Shaping a minibinder for phosphoribosyl-AMP cyclohydrolase

The target is phosphoribosyl-AMP cyclohydrolase: MTASTPFPPPGSKTELEEGSTLSPRFGADGLVTCITTDAATGDILMVAHMNAEALAKTLATGEAWYWSRSRGELWHKGATSGQVQTVLEMRVDCDQDALLLKVKVAGDGGCCHTGRRSCFYRKVELFNSEPRLVTA

The starting binder is: MTREEKEKLLEEFLKEVEEHIKKNYDKGDAESDGDLAWIIFKFGQENNNYLFYSSEMFELFSKLRENRNDKEKRKKVHEEIIELVKKYMKEFLQ

In silico complex, binder last:
């Protein structure tokens, strides 16, 4: 749903794609996709989602907040574990329906709840008759 | 919305901001700062008013972040936030 948010709506396609106004295009579920990367290495750490509150808190505090779809609740990433993600840069894609975060992770630098630095820790073997996962 | 309705709405909003600050002024964490930000920005959202979503307000939250362990500076920044809210409330009534 395109419910009211604290972010101004875009006035035009030109403003959305070329202007300077942050006008995130939240989906029908109230969420935008967020791709979170390590600011130092450029590695993708995780893919997550933000509702308007998560984005507003992230912008105001400089620490990443997400919306957990599985738990149906707001999530201050790393607050309990000490692996807080400090946001050093945030970008939007061309039509502002996805975010790219460049973060510095506190503590041991881990991002994934499995203890790994990145949630992308397994690769899919390609071009096999039966695809399988292997440690990356 | 009538002026009287706006005034009541603003009085309740300011009370919420002030009560949050009073309860949390000595916490130097992102949780408390984020909750304060949402109280302010949600009000703007609910009333289609972007004054509260301003670079001045964001600068004040940056000062809170920069001074996590400095209670005196945080107190001054909270006072500045209240004053900015009051400034925008006057503009909201106009």
């Amino acid at each position: 749903m395109t419910a009211s948010t604290p972010f101004p709506p875009p006035g035009s396609k030109t403003e959305l794609e070329e202007g300077s106004t942050l006008s995130p295009r939240f989906g029908a579920d109230g969420l935008v996709t967020c791709i979170t990367t390590d600011a130092a290495t450029g590695d993708i750490l995780m893919v997550a989602h933000m509702n308007a509150e998560a984005l507003a808190k992230t912008l105001a505090t400089g620490e990443a907040w997400y919306w957990s779809r599985s738990r149906g609740e707001l999530w201050h990433k790393g607050a309990t574990s000490g692996q807080v993600q400090t946001v050093l840069e945030m970008r939007v894609d061309c039509d502002q329906d996805a975010l790219l975060l460049k973060v510095k992770v506190a503590g041991d630098g881990g991002c994934c709840h499995t203890g790994r630095r990145s949630c992308f820790y397994r690769k899919v073997e390609l071009f096999n008759s039966e695809p399988r996962l292997v440690t990356a | 919305m009538t002026r009287e309705e706006k005034e009541k709405l603003l009085e309740e909003f300011l009370k919420e901001v002030e009560e949050h600050i009073k309860k949390n002024y000595d916490k130097g964490d992102a949780e408390s700062d984020g909750d304060l930000a949402w109280i302010i920005f949600k009000f703007g959202q609910e009333n289609n008013n972007y004054l509260f979503y301003s670079s001045e307000m964001f600068e004040l939250f940056s000062k809170l972040r920069e001074n996590r362990n400095d209670k005196e500076k945080r107190k001054k920044v909270h006072e500045e936030i209240i004053e900015l809210v009051k400034k925008y409330m006057k503009e909201f009534l106009q």

All structures and binding outcomes here are computed, and none has been tested by experiment.

The first trial changes the binder's glycine 34 to alanine and phenylalanine 58 to tyrosine, and the variant is flagged as probably looser than the current lead, the starting design. The added methyl at 34, in helix 2, meets target Lys57 and Trp65. Tyr58, in helix 3, keeps target Leu59 but loses Ala60. Either edit could be responsible, and neither is kept.

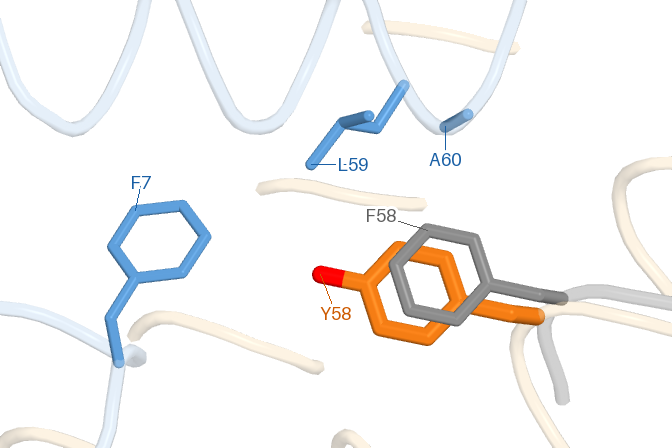
Phenylalanine 58 to tyrosine near target Phe7, Leu59 and Ala60, with the old side chain gray, the new one orange and target residues blue. In every panel, a dashed line is a polar contact in that particular model; a bond that most other predictions lack is treated as absent in the text.

The second trial changes alanine 30 to asparagine and aspartate 33 to phenylalanine, both in helix 2. Benchmarked against the current lead, it ranks far lower for predicted binding. Asn30 preserves alanine's packing against target Thr61 and Glu63 and adds a hydrogen bond to Glu63, while Phe33 finds no lasting partner. An extra hydrogen bond evidently guarantees nothing.

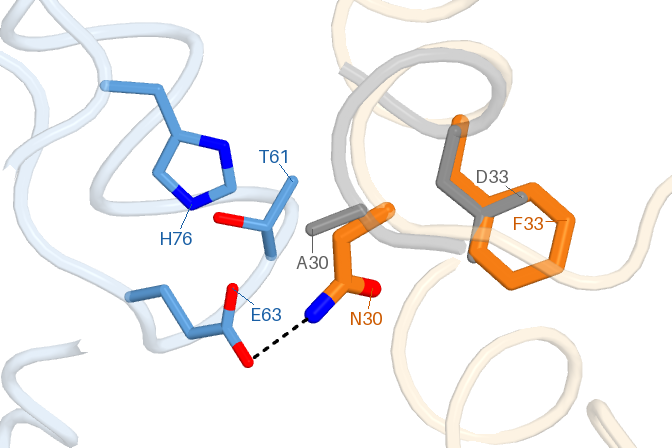
Alanine 30 to asparagine and aspartate 33 to phenylalanine, with target Thr61, Glu63 and His76.

The third trial changes tyrosine 53 to aspartate and histidine 78 to phenylalanine, and the bottom line is poorer predicted binding. The binder's loop residue Tyr53 lies against target Phe7 and Pro8, whereas aspartate reaches only Pro6. A short, charged side chain probably suits these nonpolar rings badly. Position 78, in helix 4, makes no regular target contact in either form.

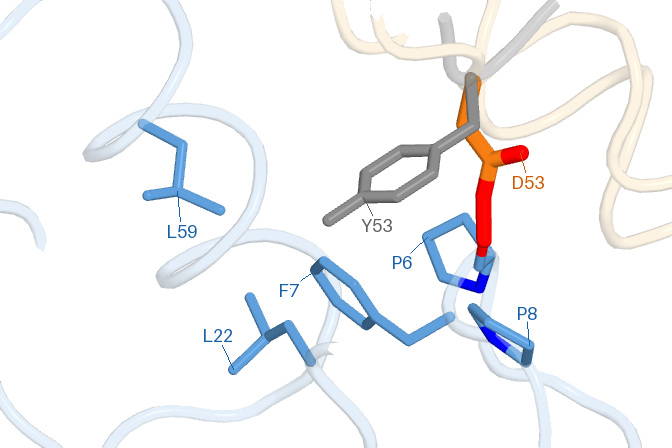
Tyrosine 53 to aspartate, with target Pro6, Phe7, Pro8, Leu22 and Leu59.

The fourth trial changes alanine 30 to lysine and glutamine 45 to alanine. All told, the variant is expected to bind much more weakly. No reliable bound arrangement emerges, so explanations rest on the old contacts. Binder Gln45, in helix 2, lies along target Ser4, Thr5 and Pro6 and hydrogen-bonds to Ser4. Alanine lacks its reach and its amide, while lysine may crowd position 30.

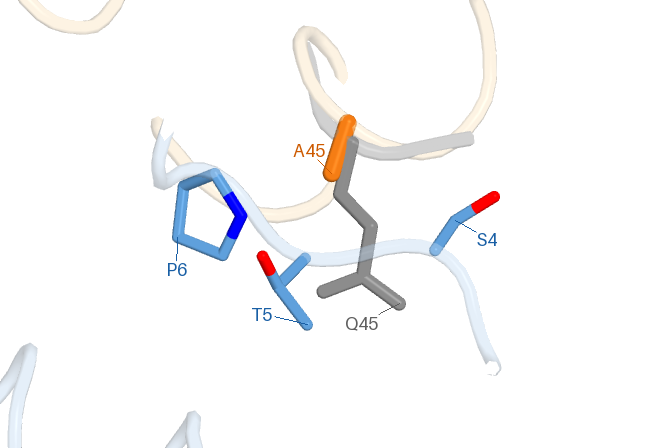
Glutamine 45 to alanine, with target Ser4, Thr5 and Pro6.

The fifth trial changes phenylalanine 61 to asparagine and arginine 65 to lysine, both in helix 3, giving a worse predicted binder than the current lead. Asn61 still touches target Ala60, but Lys65 only grazes Thr61 and Gly62, where arginine rested. Binder Trp38 also loses its hydrogen bond to target Glu53. Preserving the charge at 65 does not preserve the packing.

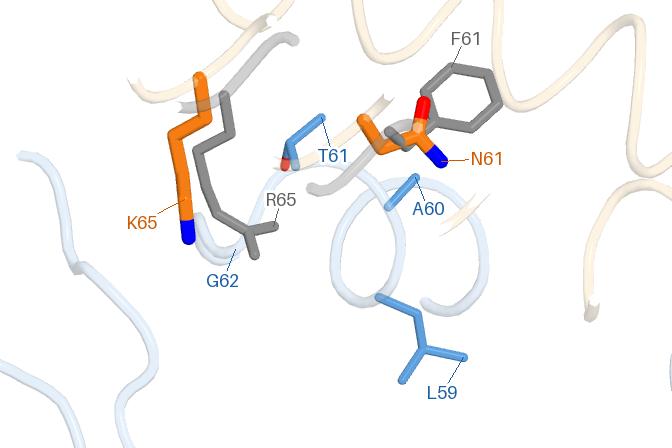
Arginine 65 to lysine and phenylalanine 61 to asparagine, with target Leu59, Ala60, Thr61 and Gly62.

The sixth trial changes alanine 30 to isoleucine and phenylalanine 61 to histidine. With these in place, modeled binding is far weaker, and the binder's placement becomes uncertain. Branched isoleucine may be too bulky beside target Thr61 and Glu63, and histidine offers a more polar ring to the methyl of target Ala60.

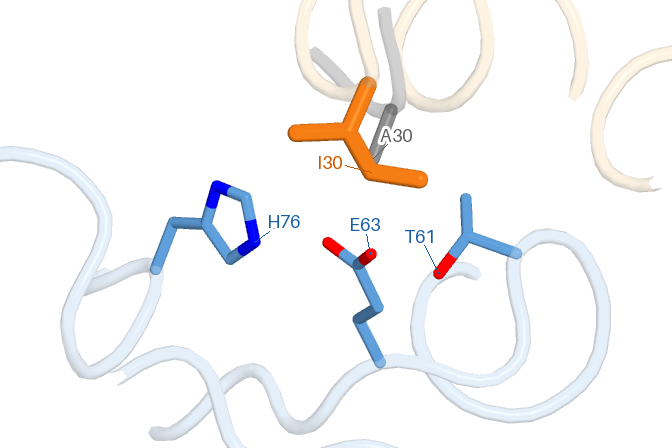
Alanine 30 to isoleucine, with target Thr61, Glu63 and His76.

The seventh trial changes tyrosine 50 to histidine and phenylalanine 58 to tyrosine, and is flagged as probably tighter than the current lead. The contacts do not explain this. The binder's loop residue Tyr50 covered target Pro6 through Pro9, yet His50 holds no persistent contact, and Tyr58 again retains only Leu59. Since Tyr58 also appeared in the first trial, its loss of target Ala60 need not be decisive. Both edits carry forward into the new lead.

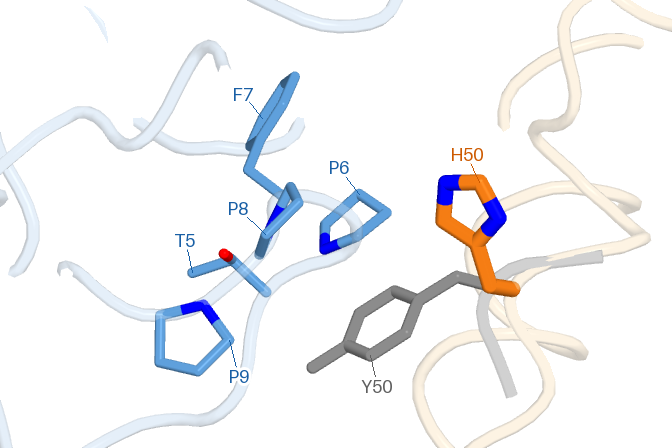
Tyrosine 50 to histidine, with target Thr5, Pro6, Phe7, Pro8 and Pro9.

The eighth trial changes alanine 30 to histidine and tyrosine 53 to isoleucine. Set against the current lead, it ranks far lower for predicted binding and yields no dependable complex. Position 30 again gains bulk, while position 53 loses the flat ring that now rests on target Pro6. Either could unsettle the fit.

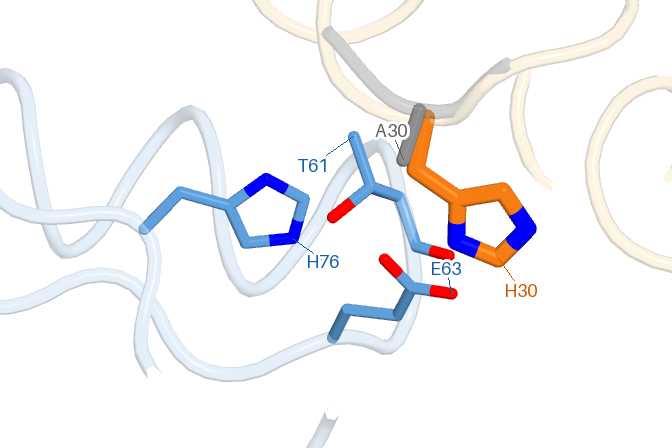
Alanine 30 to histidine, with target Thr61, Glu63 and His76.

The ninth trial changes tryptophan 38 to valine and arginine 68 to leucine, and the upshot is much poorer predicted binding, with no trustworthy docked position. In the current lead, Trp38 of helix 2 spans target Pro6, Ala52, Glu53, Ala56 and Lys57 and hydrogen-bonds to Glu53. The binder's loop residue Arg68 forms a salt bridge with target Glu63 and a hydrogen bond to the Thr61 backbone. Valine cannot cover the same surface, and neither replacement side chain can make those polar links.

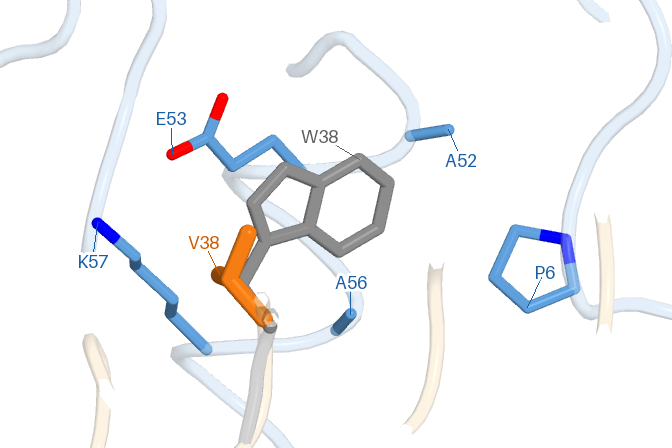
Tryptophan 38 to valine, laid onto the earlier design's pose, with target Pro6, Ala52, Glu53, Ala56 and Lys57.

The tenth trial changes glycine 34 to tyrosine and phenylalanine 41 to tyrosine. Overall, the variant is predicted to bind much more weakly, and its position on the target is unresolved. Gly34 just brushes target Lys57 and Thr61, perhaps leaving no room for a ring. Phe41, also in helix 2, sits against target Pro6, Ala56 and Ala60, a nonpolar patch where a hydroxyl may go unpartnered.

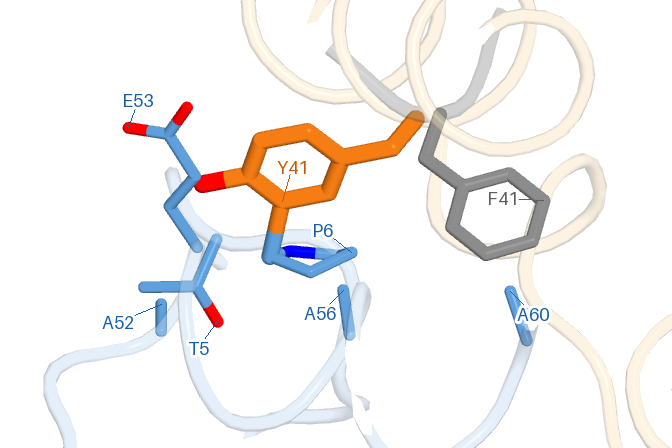
Phenylalanine 41 to tyrosine, with target Thr5, Pro6, Ala52, Glu53, Ala56 and Ala60.

The eleventh trial changes leucine 10 to valine and tyrosine 53 to aspartate, producing a worse predicted binder than the current lead. Position 10, in helix 1, has no sustained target contact, and Asp53 only skims target Pro6 and Pro8. Aspartate here has now accompanied a decline with different partner edits, which suggests that the aromatic ring matters.

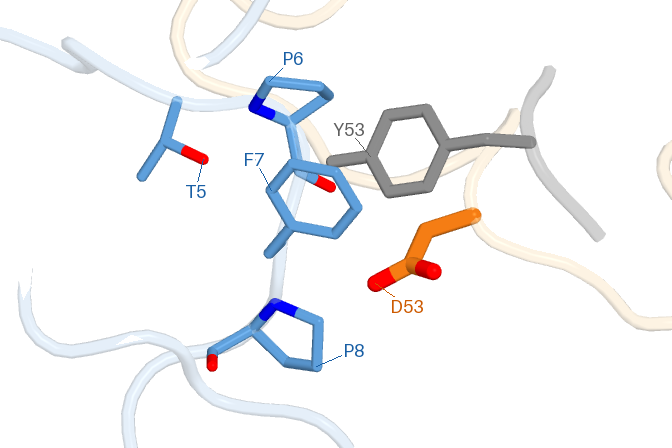
Tyrosine 53 to aspartate, with target Thr5, Pro6, Phe7 and Pro8.

The twelfth trial changes alanine 30 to lysine and phenylalanine 61 to methionine. With this pair, computed binding is far weaker, and no convincing complex forms. Lysine might seem a natural partner for target Glu63, but both variants carrying it fare alike, hinting that size outweighs charge here. Flexible methionine may also cover target Ala60 less well than a ring.

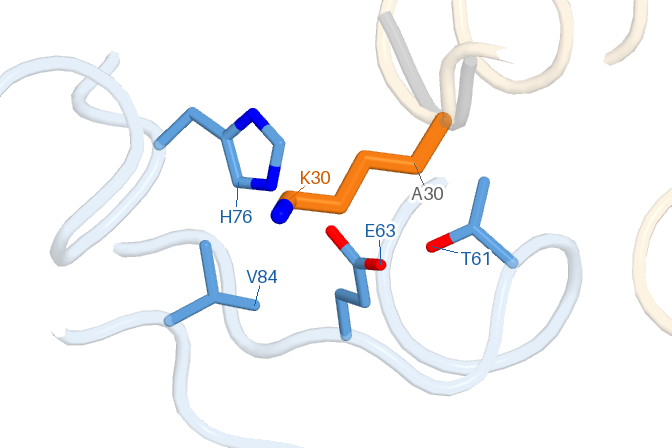
Alanine 30 to lysine, laid onto the earlier design's pose, with target Thr61, Glu63, His76 and Val84.

The thirteenth trial changes tyrosine 58 to leucine and aspartate 70 to asparagine, and is flagged as probably tighter than the current lead. Leu58 keeps the contact with target Leu59, a natural pairing of aliphatic side chains, while loop position 70 makes no stable target contact. Elsewhere, binder His50 gains a hydrogen bond to the target's Pro6 backbone and packing against Pro8, and binder Glu31 settles against target His76. These shifts may contribute, though neither edit can be credited alone. Both carry forward into the new lead.

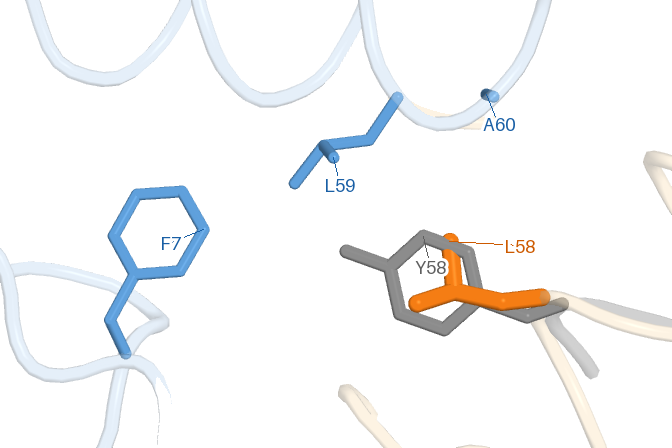
Tyrosine 58 to leucine, with target Phe7, Leu59 and Ala60.

The fourteenth trial changes tryptophan 38 to lysine and histidine 50 to tyrosine. Compared with the current lead, it ranks far lower for predicted binding and has no well-defined bound arrangement. Tyr50 was compatible with docking in the starting design, so suspicion falls on Lys38, which replaces a broad ring with a thin chain and brings positive charge near target Lys57.

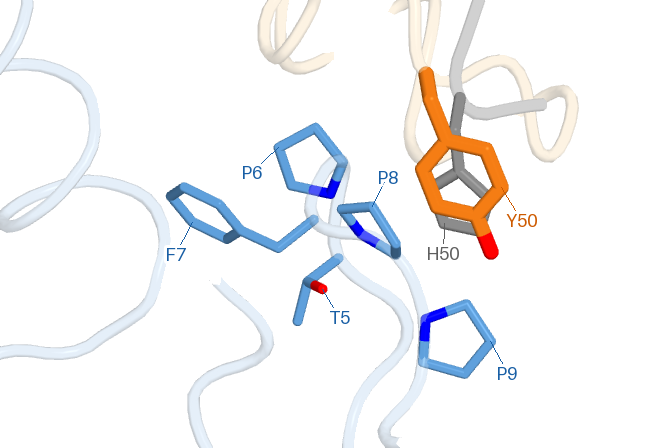
Histidine 50 to tyrosine, with target Thr5, Pro6, Phe7, Pro8 and Pro9.

The fifteenth trial changes glutamine 45 to methionine and arginine 65 to isoleucine, and the net result is much poorer predicted binding. Met45 keeps target Thr5 and Pro6 but lets go of Ser4. Ile65 keeps target Thr61 but loses Gly62 and arginine's hydrogen bond to the Ala60 backbone. Nonpolar side chains seem ill suited to these stretches of target backbone.

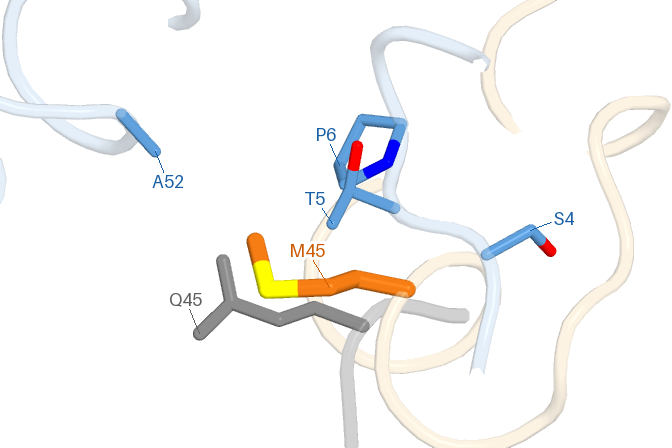
Glutamine 45 to methionine, with target Ser4, Thr5, Pro6 and Ala52.

The sixteenth trial changes alanine 37 to lysine and phenylalanine 61 to leucine. Taken together, the edits are expected to weaken binding greatly, and the docking is unreliable. Both binder positions face target Ala60, Ala37 lightly from helix 2 and Phe61 more closely. Lysine may force a long, charged chain into that space, while leucine offers less surface than phenylalanine.

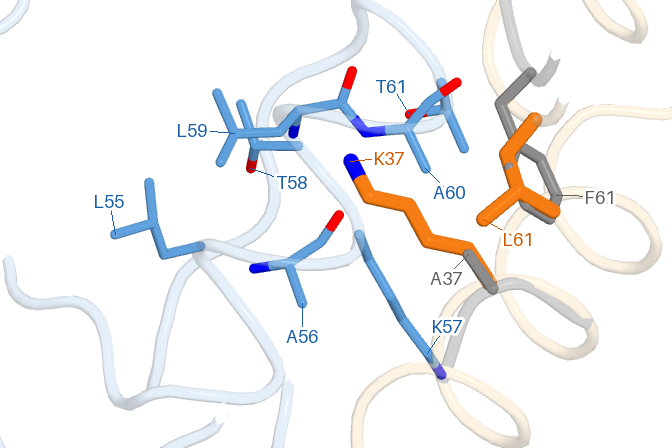
Alanine 37 to lysine and phenylalanine 61 to leucine, laid onto the earlier design's pose, with target Leu55 through Thr61.

The seventeenth trial changes glutamate 31 to aspartate and glutamine 45 to histidine, making a far worse predicted binder than the current lead. In helix 2, the shorter Asp31 retains target Trp65 and the hydrogen bond to His76, but no longer packs against His76. His45 hydrogen-bonds to the target backbone at Ser4 and Thr5, while binder His50 slips off Pro8 and Pro9. Lost packing may contribute, but the contacts hardly explain so large a drop.

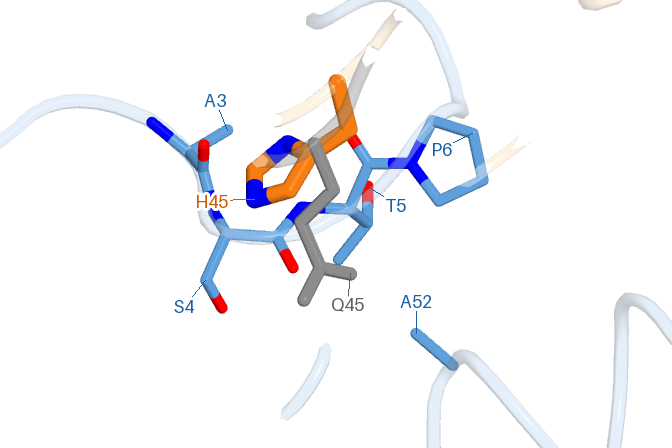
Glutamine 45 to histidine, with target Ala3, Ser4, Thr5, Pro6 and Ala52.

The best design comes from the thirteenth trial. It carries His50, Leu58 and Asn70, has a confidently modeled interface, and is predicted to bind better than the start.

Its sequence is: MTREEKEKLLEEFLKEVEEHIKKNYDKGDAESDGDLAWIIFKFGQENNNHLFYSSEMLELFSKLRENRNNKEKRKKVHEEIIELVKKYMKEFLQ

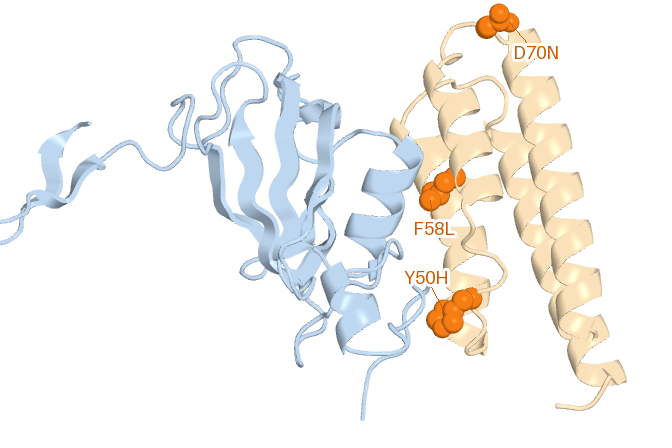
The final complex, with the target pale blue, the binder pale orange and side chains that differ from the start as orange spheres.

Because edits came in pairs, preferences at single positions are inferences. The predictions favor a binder centered on Trp38 and Phe41, whose rings cover target Pro6 and the helix around Ala56. Along the target's Ser4 to Pro9 loop, they favor glutamine at 45, histidine at 50 and an aromatic ring at 53. Nonpolar Leu58 and Phe61 suit target Leu59 and Ala60.

Around this center, the predictions favor long polar side chains: binder Glu31 at target His76, and Arg65 and Arg68 at the backbone of target Ala60 and Thr61, with Arg68 also pairing with Glu63. Binder Asp35 forms a salt bridge with target Lys57, though no trial edits it. The models argue against bulk at binder positions 30, 34 and 37, against replacing Trp38 or placing aspartate at 53, and against trading Gln45 and the arginines for nonpolar side chains.